Designing a minibinder against a phage virion morphogenesis protein

Our target is a phage virion morphogenesis protein from unclassified Bacteroidota, possibly a single domain: MTPEEFFKKIKNNLGEIKRFIDRDMPRVAGKLAVDHYKDSFRNQGFTDKTLAKWQPSKRTLYPDRHASSQYGTLLSARNELMEAITYRAGLGFTIILNDKEYAEIHNEGGPVNINVTVTPKMRKFAWAKHFSAEKDSEEAAKWKGMALTKKSMLNIKFTMPQRQFIGESEKLNTRIADKVEEKITNLLNNN

We start from this 87-residue minibinder: MSKRIYYFNFLEILIRFAIKRIKKEFSSKELSEETLKEAIKLLEELIELIDEWLKDNGGNKGSKEEFEELKSELKELIRELKKLRKK

In silico complex, binder last:
């Protein structure tokens, strides 16, 4: 196909091309984007140009299950964060979003200051730490005190590590642009 | 909060595809008068699509600025192609 023929065909088919980009591409691109962002959880990292792996999980002073029964839900809710990645298709555009309140703190990282409910899991963790500490140590007494606390709430302060899963991605942008190019080329070849 | 919204506008993608292709052809030697003429006609049609989008969609802050920049880029490319036709 000559350059002249190519430009003429695009111009003569602009109406059909515009209908495709307005009505079909929003869903196609939305699916591609949602799958790309969900891969962040599958790959344990975010892909802009290349995969940038998240830092590994570490046990902290607070148990991973009970010290964060709300944060444990956040940390153990990887499937909830992943499944909440959705798209909305509009005429000629796609929006990617996540409606979980805690999505931003995981995606960006940063300081956290929360009050959490003392749960049986938190108490179980504290007892485990008490018994694994040196007998009659200050550490053992501290964990026993925590396991027996009459407080219903604990204030927890820590820095959430960044675990980016959604954001600007060169690889995604290229994949979407390539898909648009493919569809336009196919349309022009059929006319 | 649904703060990390990623927005894809496919008219913008179409226009950038056309610009890329036209610039690729003009890095080639010896473009015909007819090729230049058809490229200019296409660019003018794309400007009309931008104008229609801006009229219909109004003041979405990010998209408006991006489309105004694209329109300016298209007008500059048209000027460059018209200079080539004079030769």
């Amino acid at each position: 196909m000559t350059p002249e023929e190519f430009f003429k065909k695009i111009k003569n088919n602009l109406g059909e091309i515009k209908r495709f980009i307005d009505r079909d591409m929003p869903r196609v691109a939305g699916k591609l984007a949602v799958d790309h962002y969900k891969d962040s959880f599958r790959n344990q990292g975010f892909t802009d140009k290349t995969l940038a792996k998240w830092q590994p999980s570490k046990r902290t002073l607070y148990p991973d299950r009970h010290a964060s029964s709300q944060y444990g839900t956040l940390l153990s809710a990887r499937n909830e964060l992943m499944e909440a990645i959705t798209y909305r298709a509009g005429l000629g555009f796609t929006i990617i979003l996540n409606d979980k309140e805690y999505a931003e703190i995981h995606n960006e990282g940063g300081p956290v200051n929360i009050n959490v409910t003392v749960t049986p899991k938190m108490r179980k963790f504290a007892w485990a730490k008490h018994f694994s500490a040196e007998k009659d140590s200050e550490e053992a007494a501290k964990w026993k005190g925590m396991a027996l606390t009459k407080k219903s709430m604990l204030n927890i302060k820590f820095t959430m590590p960044q675990r980016q899963f959604i954001g600007e991605s060169e690889k995604l942008n290229t994949r979407i642009a390539d898909k648009v190019e493919e569809k336009i080329t196919n349309l022009l070849n059929n006319n | 909060m649904s703060k990390r919204i990623y927005y894809f506008n496919f008219l913008e993608i179409l226009i950038r595809f056309a610009i890329k292709r036209i610039k690729k052809e003009f890095s080639s030697k010896e473009l015909s008068e007819e090729t230049l003429k058809e490229a200019i006609k296409l660019l003018e049609e794309l400007i009309e699509l931008i104008d229609e989008w801006l009229k219909d969609n109004g003041g979405n802050k990010g998209s408006k600025e991006e489309f105004e920049e694209l329109k300016s880029e298209l007008k500059e490319l048209i000027r460059e192609l018209k200079k080539l036709r004079k030769k």

All structures and binding effects here come from computation, not measurement.

We begin with I5V/F17M. The binder's Ile5, in a loop, touches target Ile95, while its Phe17, in the first helix, meets target Phe6, Glu181 and Ile184. The predicted grip is greatly loosened, so the starting design remains our baseline. Val5 keeps its partner, but Met17 reaches only Glu181, and the binder's strand loses backbone hydrogen bonds to target Thr94 and Ile96. Both losses may contribute.

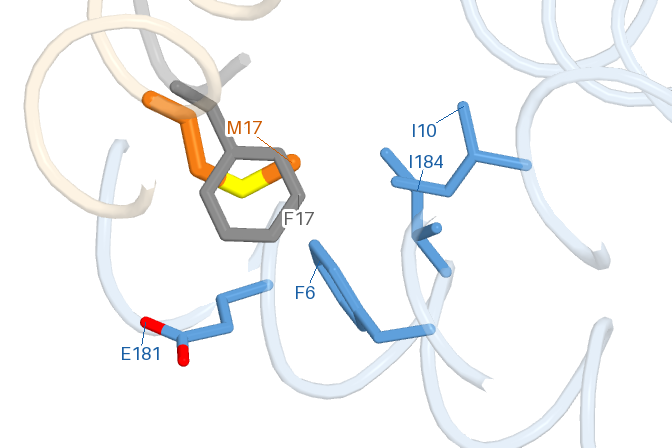
F17M, with the old side chain gray, the new one orange, and target Phe6, Ile10, Glu181 and Ile184 blue. In every panel, a dashed line is a polar contact in that particular model; the description keeps to bonds found in a majority of the models.

Next comes I5F/F10Q/E45Y. Binder Ile5 touches target Ile95, first-helix Phe10 lies among target Ile21, Met25, Ala29 and Phe93, and second-helix Glu45 meets target Lys11 and Leu14. These substitutions should make binding much weaker. Phe5 shifts toward target Ile166, Tyr45 loses Lys11, and Gln10 hydrogen-bonds to target Thr94 but gives up Ile21, Ala29 and Phe93. Lost hydrophobic contact is a plausible cause, though no substitution is isolated.

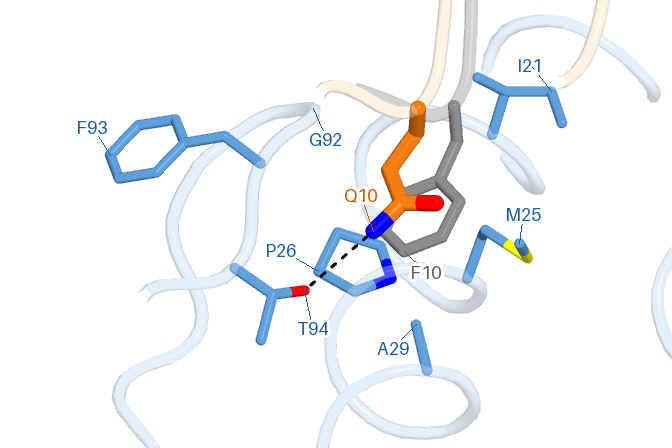
F10Q among target Ile21, Met25, Phe93 and Thr94.

Consider L11E/E34F. Binder Leu11 rests against target Ile21, and binder Glu34 sits near the like-charged target Glu4. With this pair, predicted binding gets worse. Glu11 finds no stable partner, Phe34 only grazes Glu4, and the binder shifts position. Putting a charge beside a hydrophobic patch may cost more than relieving the repulsion gains.

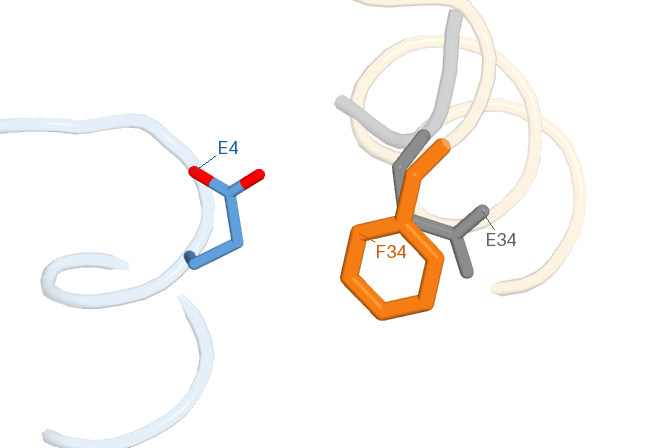
E34F near target Glu4, with the old binder laid onto the new pose.

In R4G/Y6V, we replace the binder's loop residue Arg4, which only brushes the target, and its strand residue Tyr6, which touches target Ile96, Gly167 and Glu168. The modelled grip is tightened, and this becomes the baseline. Val6 keeps the backbone bond to Ile96 and trades Glu168 for target Tyr37, while Gly4 makes little contact. Valine's preference for strands may help, as may a more flexible loop.

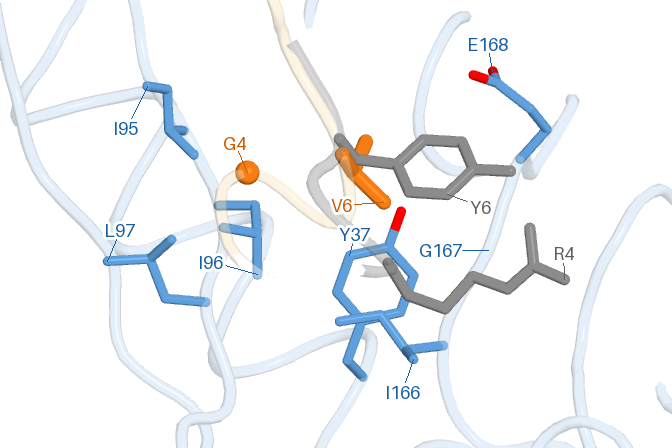
Y6V and R4G near target Tyr37, Ile96, Gly167 and Glu168.

Now take I5K/F10H. Binder Ile5 currently touches target Leu97, and binder Phe10 occupies the patch around target Met25. Adding these should make little difference to binding, so the baseline stands. Lys5 meets target Ile95, while His10 keeps most of the patch and hydrogen-bonds to target Thr94. Its ring may adequately replace phenylalanine's.

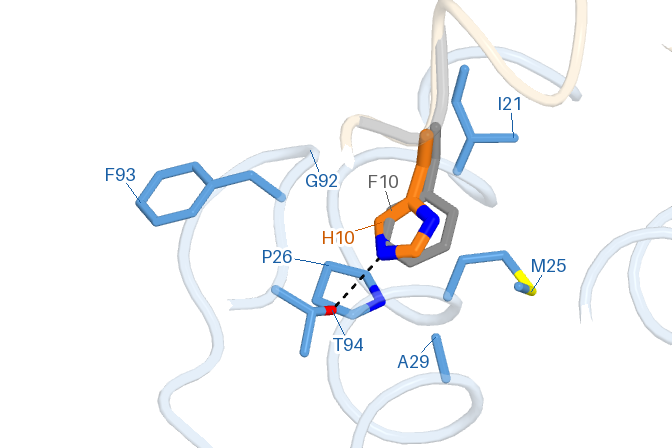
F10H among target Ile21, Met25, Phe93 and Thr94.

With I22W/E38Y, we enlarge binder Ile22, which touches target Phe7, and binder Glu38, which touches target Lys8. Here computed binding gets worse. Both new rings keep those partners, so the contacts offer no clear explanation, although removing a negative charge near lysine could matter.

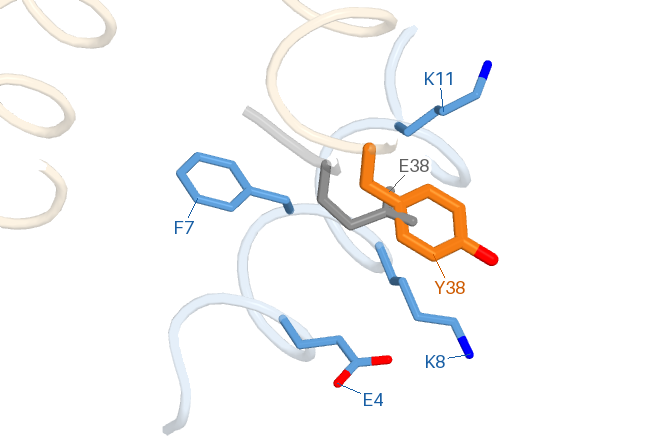
E38Y beside target Glu4, Phe7, Lys8 and Lys11.

The binder is next altered by I5R/L14F/F17W. Its Ile5 touches target Leu97, its Leu14 meets target Ile17 and Ile21, and its Phe17 meets target Phe6, Glu181 and Ile184. The predicted grip is tightened, and we carry all three forward into the baseline. The old partners remain, while on the target Arg5 adds Ile95, Phe14 adds Leu14 and Ile184, and Trp17 adds Ile10. The larger aromatics probably fill the space between target helices better, but the gain belongs to the whole set.

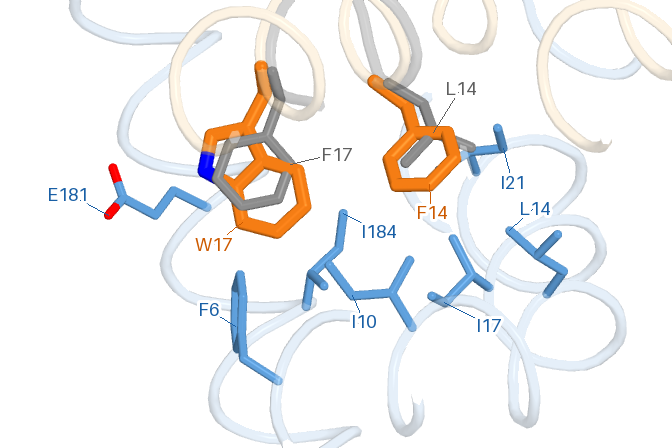
L14F and F17W against target Phe6, Ile10, Leu14, Ile21 and Ile184.

Turn to Y7L/N9P/G62R. In the binder's strand, Tyr7 touches target Phe93 and Asn9 skims target Gly92; its loop residue Gly62 has no lasting partner. This combination should weaken binding. Leu7 now faces target Ala29 and Ile96 and bonds to the backbone of target Thr94, while binder Arg5 bonds to Ile96. Pro9 and Arg62 add nothing. The strand seems to slip by one residue, perhaps because proline restricts its backbone.

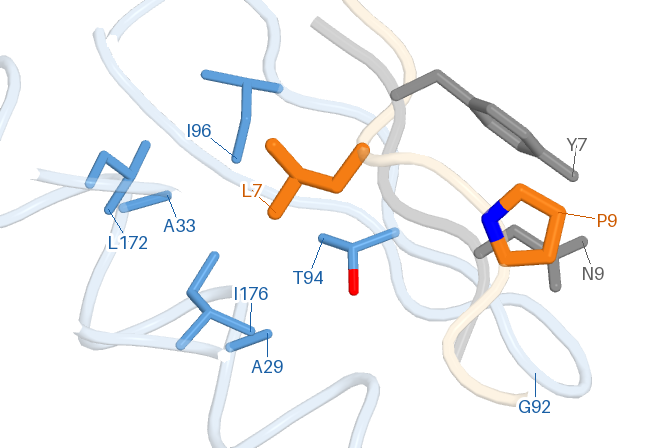
Y7L and N9P near target Ala29, Gly92, Thr94 and Ile96.

M1S/F10L changes binder Met1, which grazes target Glu168, and binder Phe10, in the patch around target Met25. Predicted binding stays about where it was, and we keep the baseline. Ser1 sits free, and Leu10 loses target Ile21, Ala29 and Thr94 but holds Met25, Pro26, Phe93 and the backbone bond to Gly92. A smaller hydrophobic side chain apparently suffices.

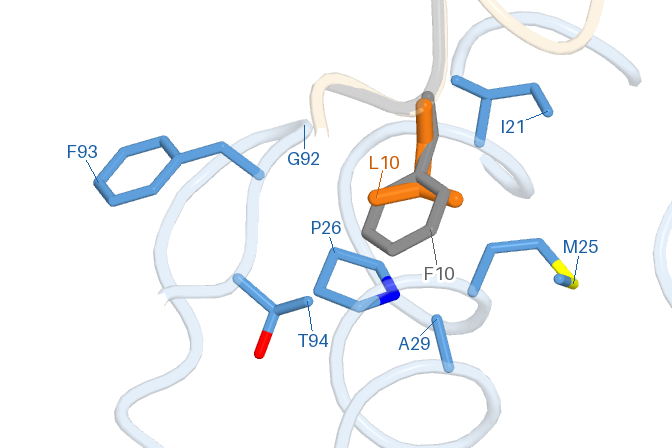
F10L among target Met25, Pro26, Gly92 and Phe93.

In F10L/E38I/G62R, the same leucine accompanies changes to binder Glu38, beside target Lys8, and the unengaged binder Gly62. The modelled grip is essentially unchanged, as is the baseline. Leu10 behaves as before, Arg62 stays unengaged, and Ile38 adds target Glu4 and Phe7. Those extra contacts may be too peripheral to matter.

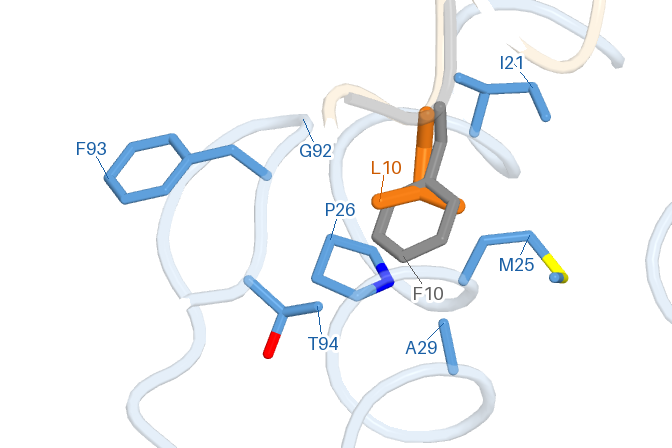
F10L beside target Ile21, Met25, Ala29 and Phe93.

Next is M1S/I13P. Binder Met1 skims target Glu168, and binder Ile13, early in the first helix, touches target Val180. Binding should be much the same, and neither substitution is kept. Ser1 has no partner, while Pro13 meets target Ala177 and Val180. Proline often disrupts helices, but may be tolerated this near the start of one.

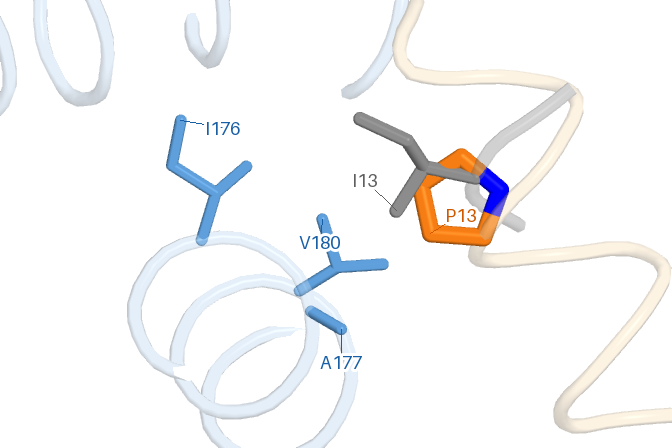
I13P against target Ile176, Ala177 and Val180.

I13P/G62R again replaces binder Ile13, beside target Val180, now along with the unengaged binder Gly62. Computed binding stays roughly level, and the baseline holds. Pro13 again adds target Ala177, binder Phe10 trades target Ile21 for Ile176, and Arg62 finds no partner. Small gains and losses may cancel.

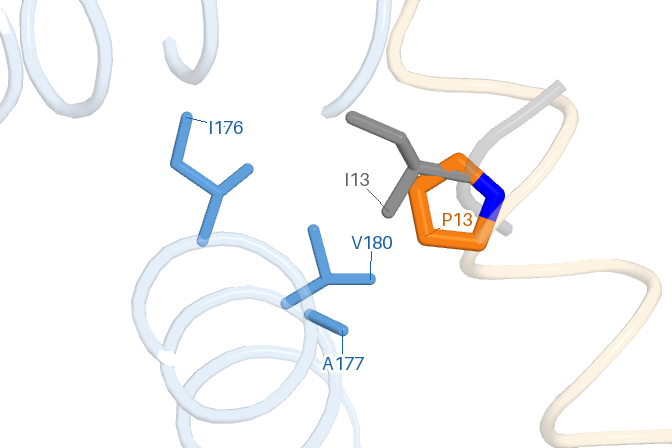
I13P with target Ile176, Ala177 and Val180 alongside.

We then alter the binder by E25D/G62R. Its Glu25 touches target Pro3 and Phe7, while its Gly62 is free. The predicted grip is about as it was, so we keep neither. The shorter Asp25 retains only Pro3, and Arg62 brushes target Glu168, suggesting that reaching Phe7 from position 25 matters little.

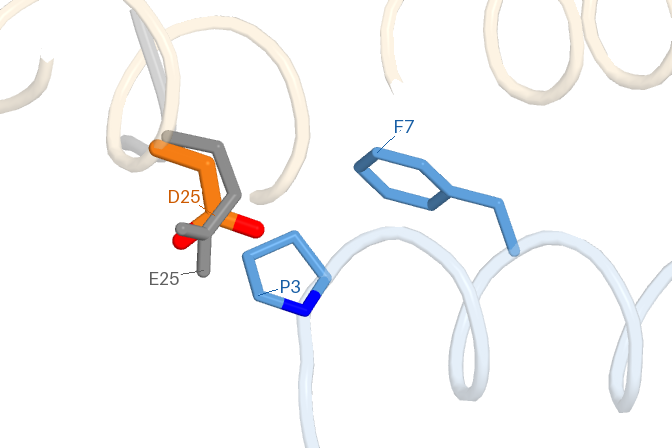
E25D beside target Pro3 and Phe7.

Now consider F8Y/T35Y/L46K. Binder Phe8 lies against target Ile96, Leu172 and Ile176. In the binder's second helix, Thr35 touches target Pro3 and Phe7, and Leu46 grazes target Leu14. These changes should make binding far weaker. Tyr8 hydrogen-bonds to target Asn173, Tyr35 adds target Glu4, and Lys46 remains marginal, but binder Val6, Leu11 and Phe14 lose hydrophobic contacts. Lysine may disturb the binder's core, though we cannot single it out.

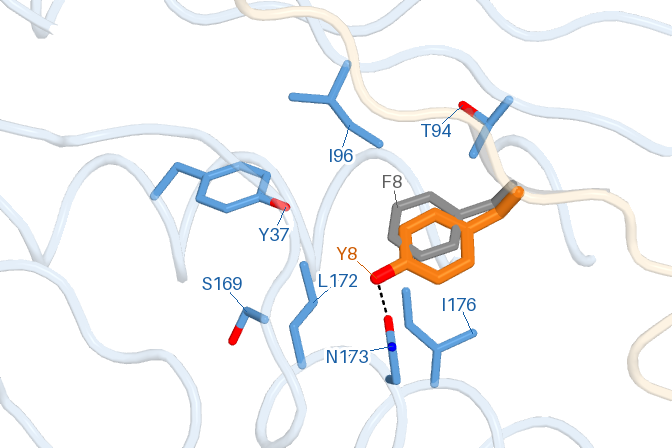
F8Y among target Ile96, Leu172, Asn173 and Ile176.

F10L/I22T/A39V changes binder Phe10, by target Met25, and binder Ile22 and Ala39, both against target Phe7. For this trio, predicted binding hardly moves, and the baseline stays. Leu10 again covers less of its patch, while Thr22 and Val39 both retain Phe7, which seems to accept modest changes around it.

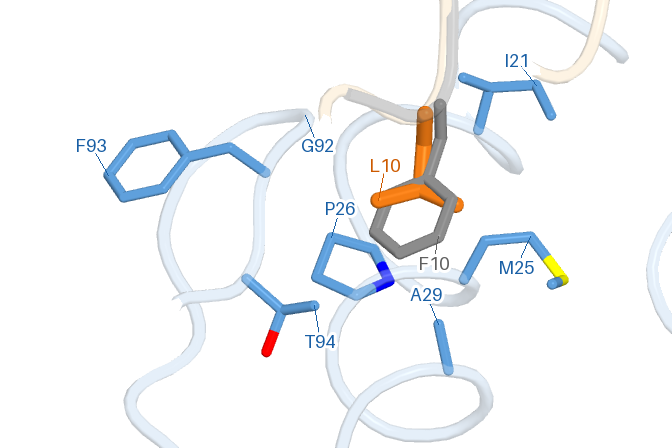
F10L near target Met25, Pro26, Phe93 and Thr94.

Take V6P/I22A/L49V. Binder Val6 touches target Tyr37, Ile96 and Gly167, binder Ile22 meets target Phe7, and binder Leu49 skims target Leu14. The modelled grip remains similar, and nothing is carried forward. Ala22 retains Phe7, Val49 grazes target Lys18, and Pro6 adds target Ile166. The backbone bond to Ile96 survives, presumably through proline's carbonyl, which may explain the tolerance.

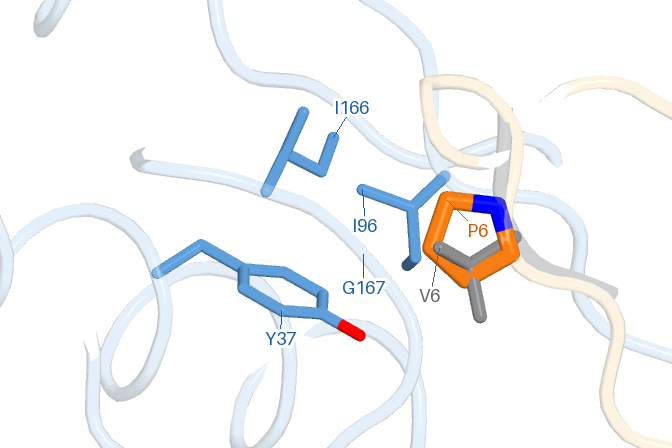
V6P among target Tyr37, Ile96, Ile166 and Gly167.

Y7V/F8Y changes binder Tyr7, against target Phe93, and binder Phe8, against target Ile96, Leu172 and Ile176. Adding the pair should leave binding about the same, so the baseline stands. Val7 moves to target Ile95, and Tyr8 again hydrogen-bonds to target Asn173. This suggests that the earlier large loss with F8Y involved T35Y or L46K.

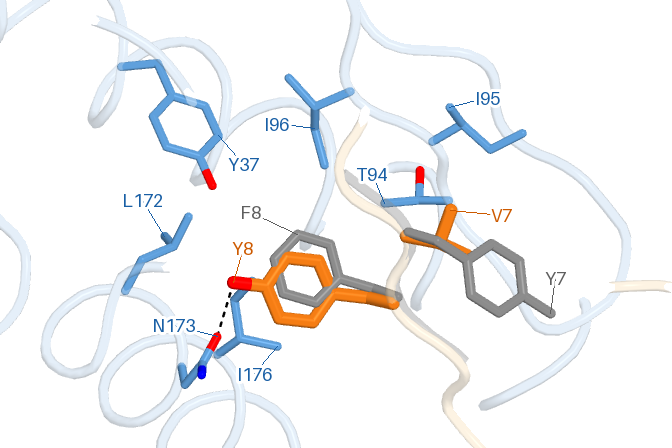
F8Y and Y7V near target Ile95, Ile96, Asn173 and Ile176.

In R21K/E34D/E38A, the binder's original Arg21, Glu34 and Glu38 sit by target Phe6, Glu4 and Lys8, respectively. Here computed binding stays about where it was, and the baseline is unchanged. Lys21 gains a salt bridge to target Glu181, Ala38 touches Glu4 and Lys8, and Asp34 still faces a like charge. The bridge may add little because water competes for both charges.

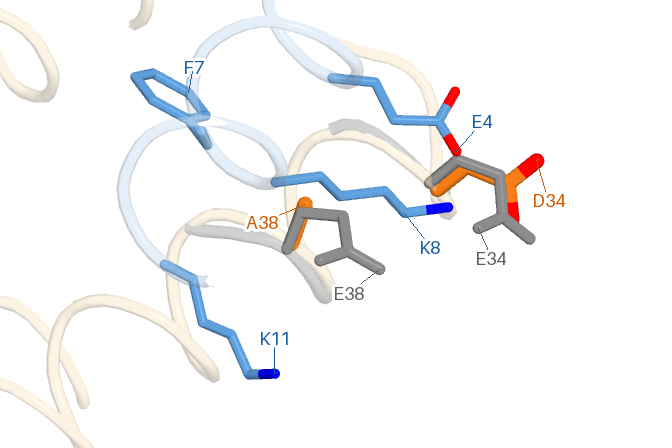
E38A and E34D beside target Glu4, Phe7, Lys8 and Lys11.

The best design overall combines R4G/Y6V with I5R/L14F/F17W. Its interface is confidently modelled, and it is predicted to bind better than the start.

Here is its sequence: MSKGRVYFNFLEIFIRWAIKRIKKEFSSKELSEETLKEAIKLLEELIELIDEWLKDNGGNKGSKEEFEELKSELKELIRELKKLRKK

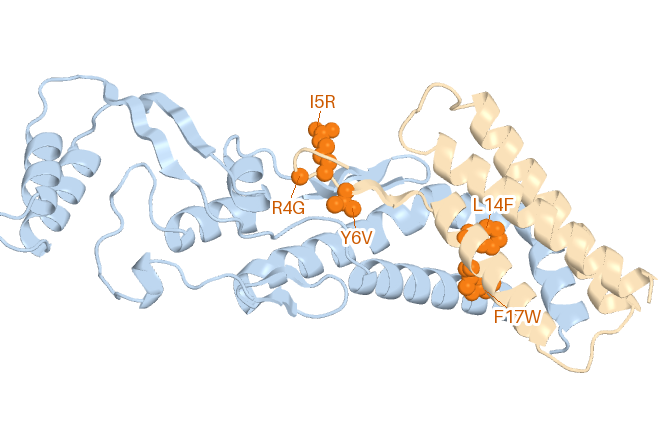
The final complex, with the target pale blue, the binder pale orange and side chains that differ from the start as orange spheres.

So what does this target want? The predictions favor a binder strand held in register by backbone bonds to target Thr94 and Ile96, with a compact side chain at binder position 6 and an aromatic at 8. Binder position 10 bonds to target Gly92 and covers the patch around target Met25, where phenylalanine, leucine and histidine all appear acceptable. Large aromatics at binder positions 14 and 17, introduced together with Arg5, suit the hydrophobic surface between the target's helices, while small or medium side chains suffice at 22 and 39, around target Phe7.

The warnings are tentative, because every substitution came in company. The predictions disfavor designs that shift the strand, put glutamine at binder position 10 or methionine at 17, place charges at 11 or 46, or bring bulky rings to 22, 35 and 38. Extra contacts at the edge bring little predicted benefit.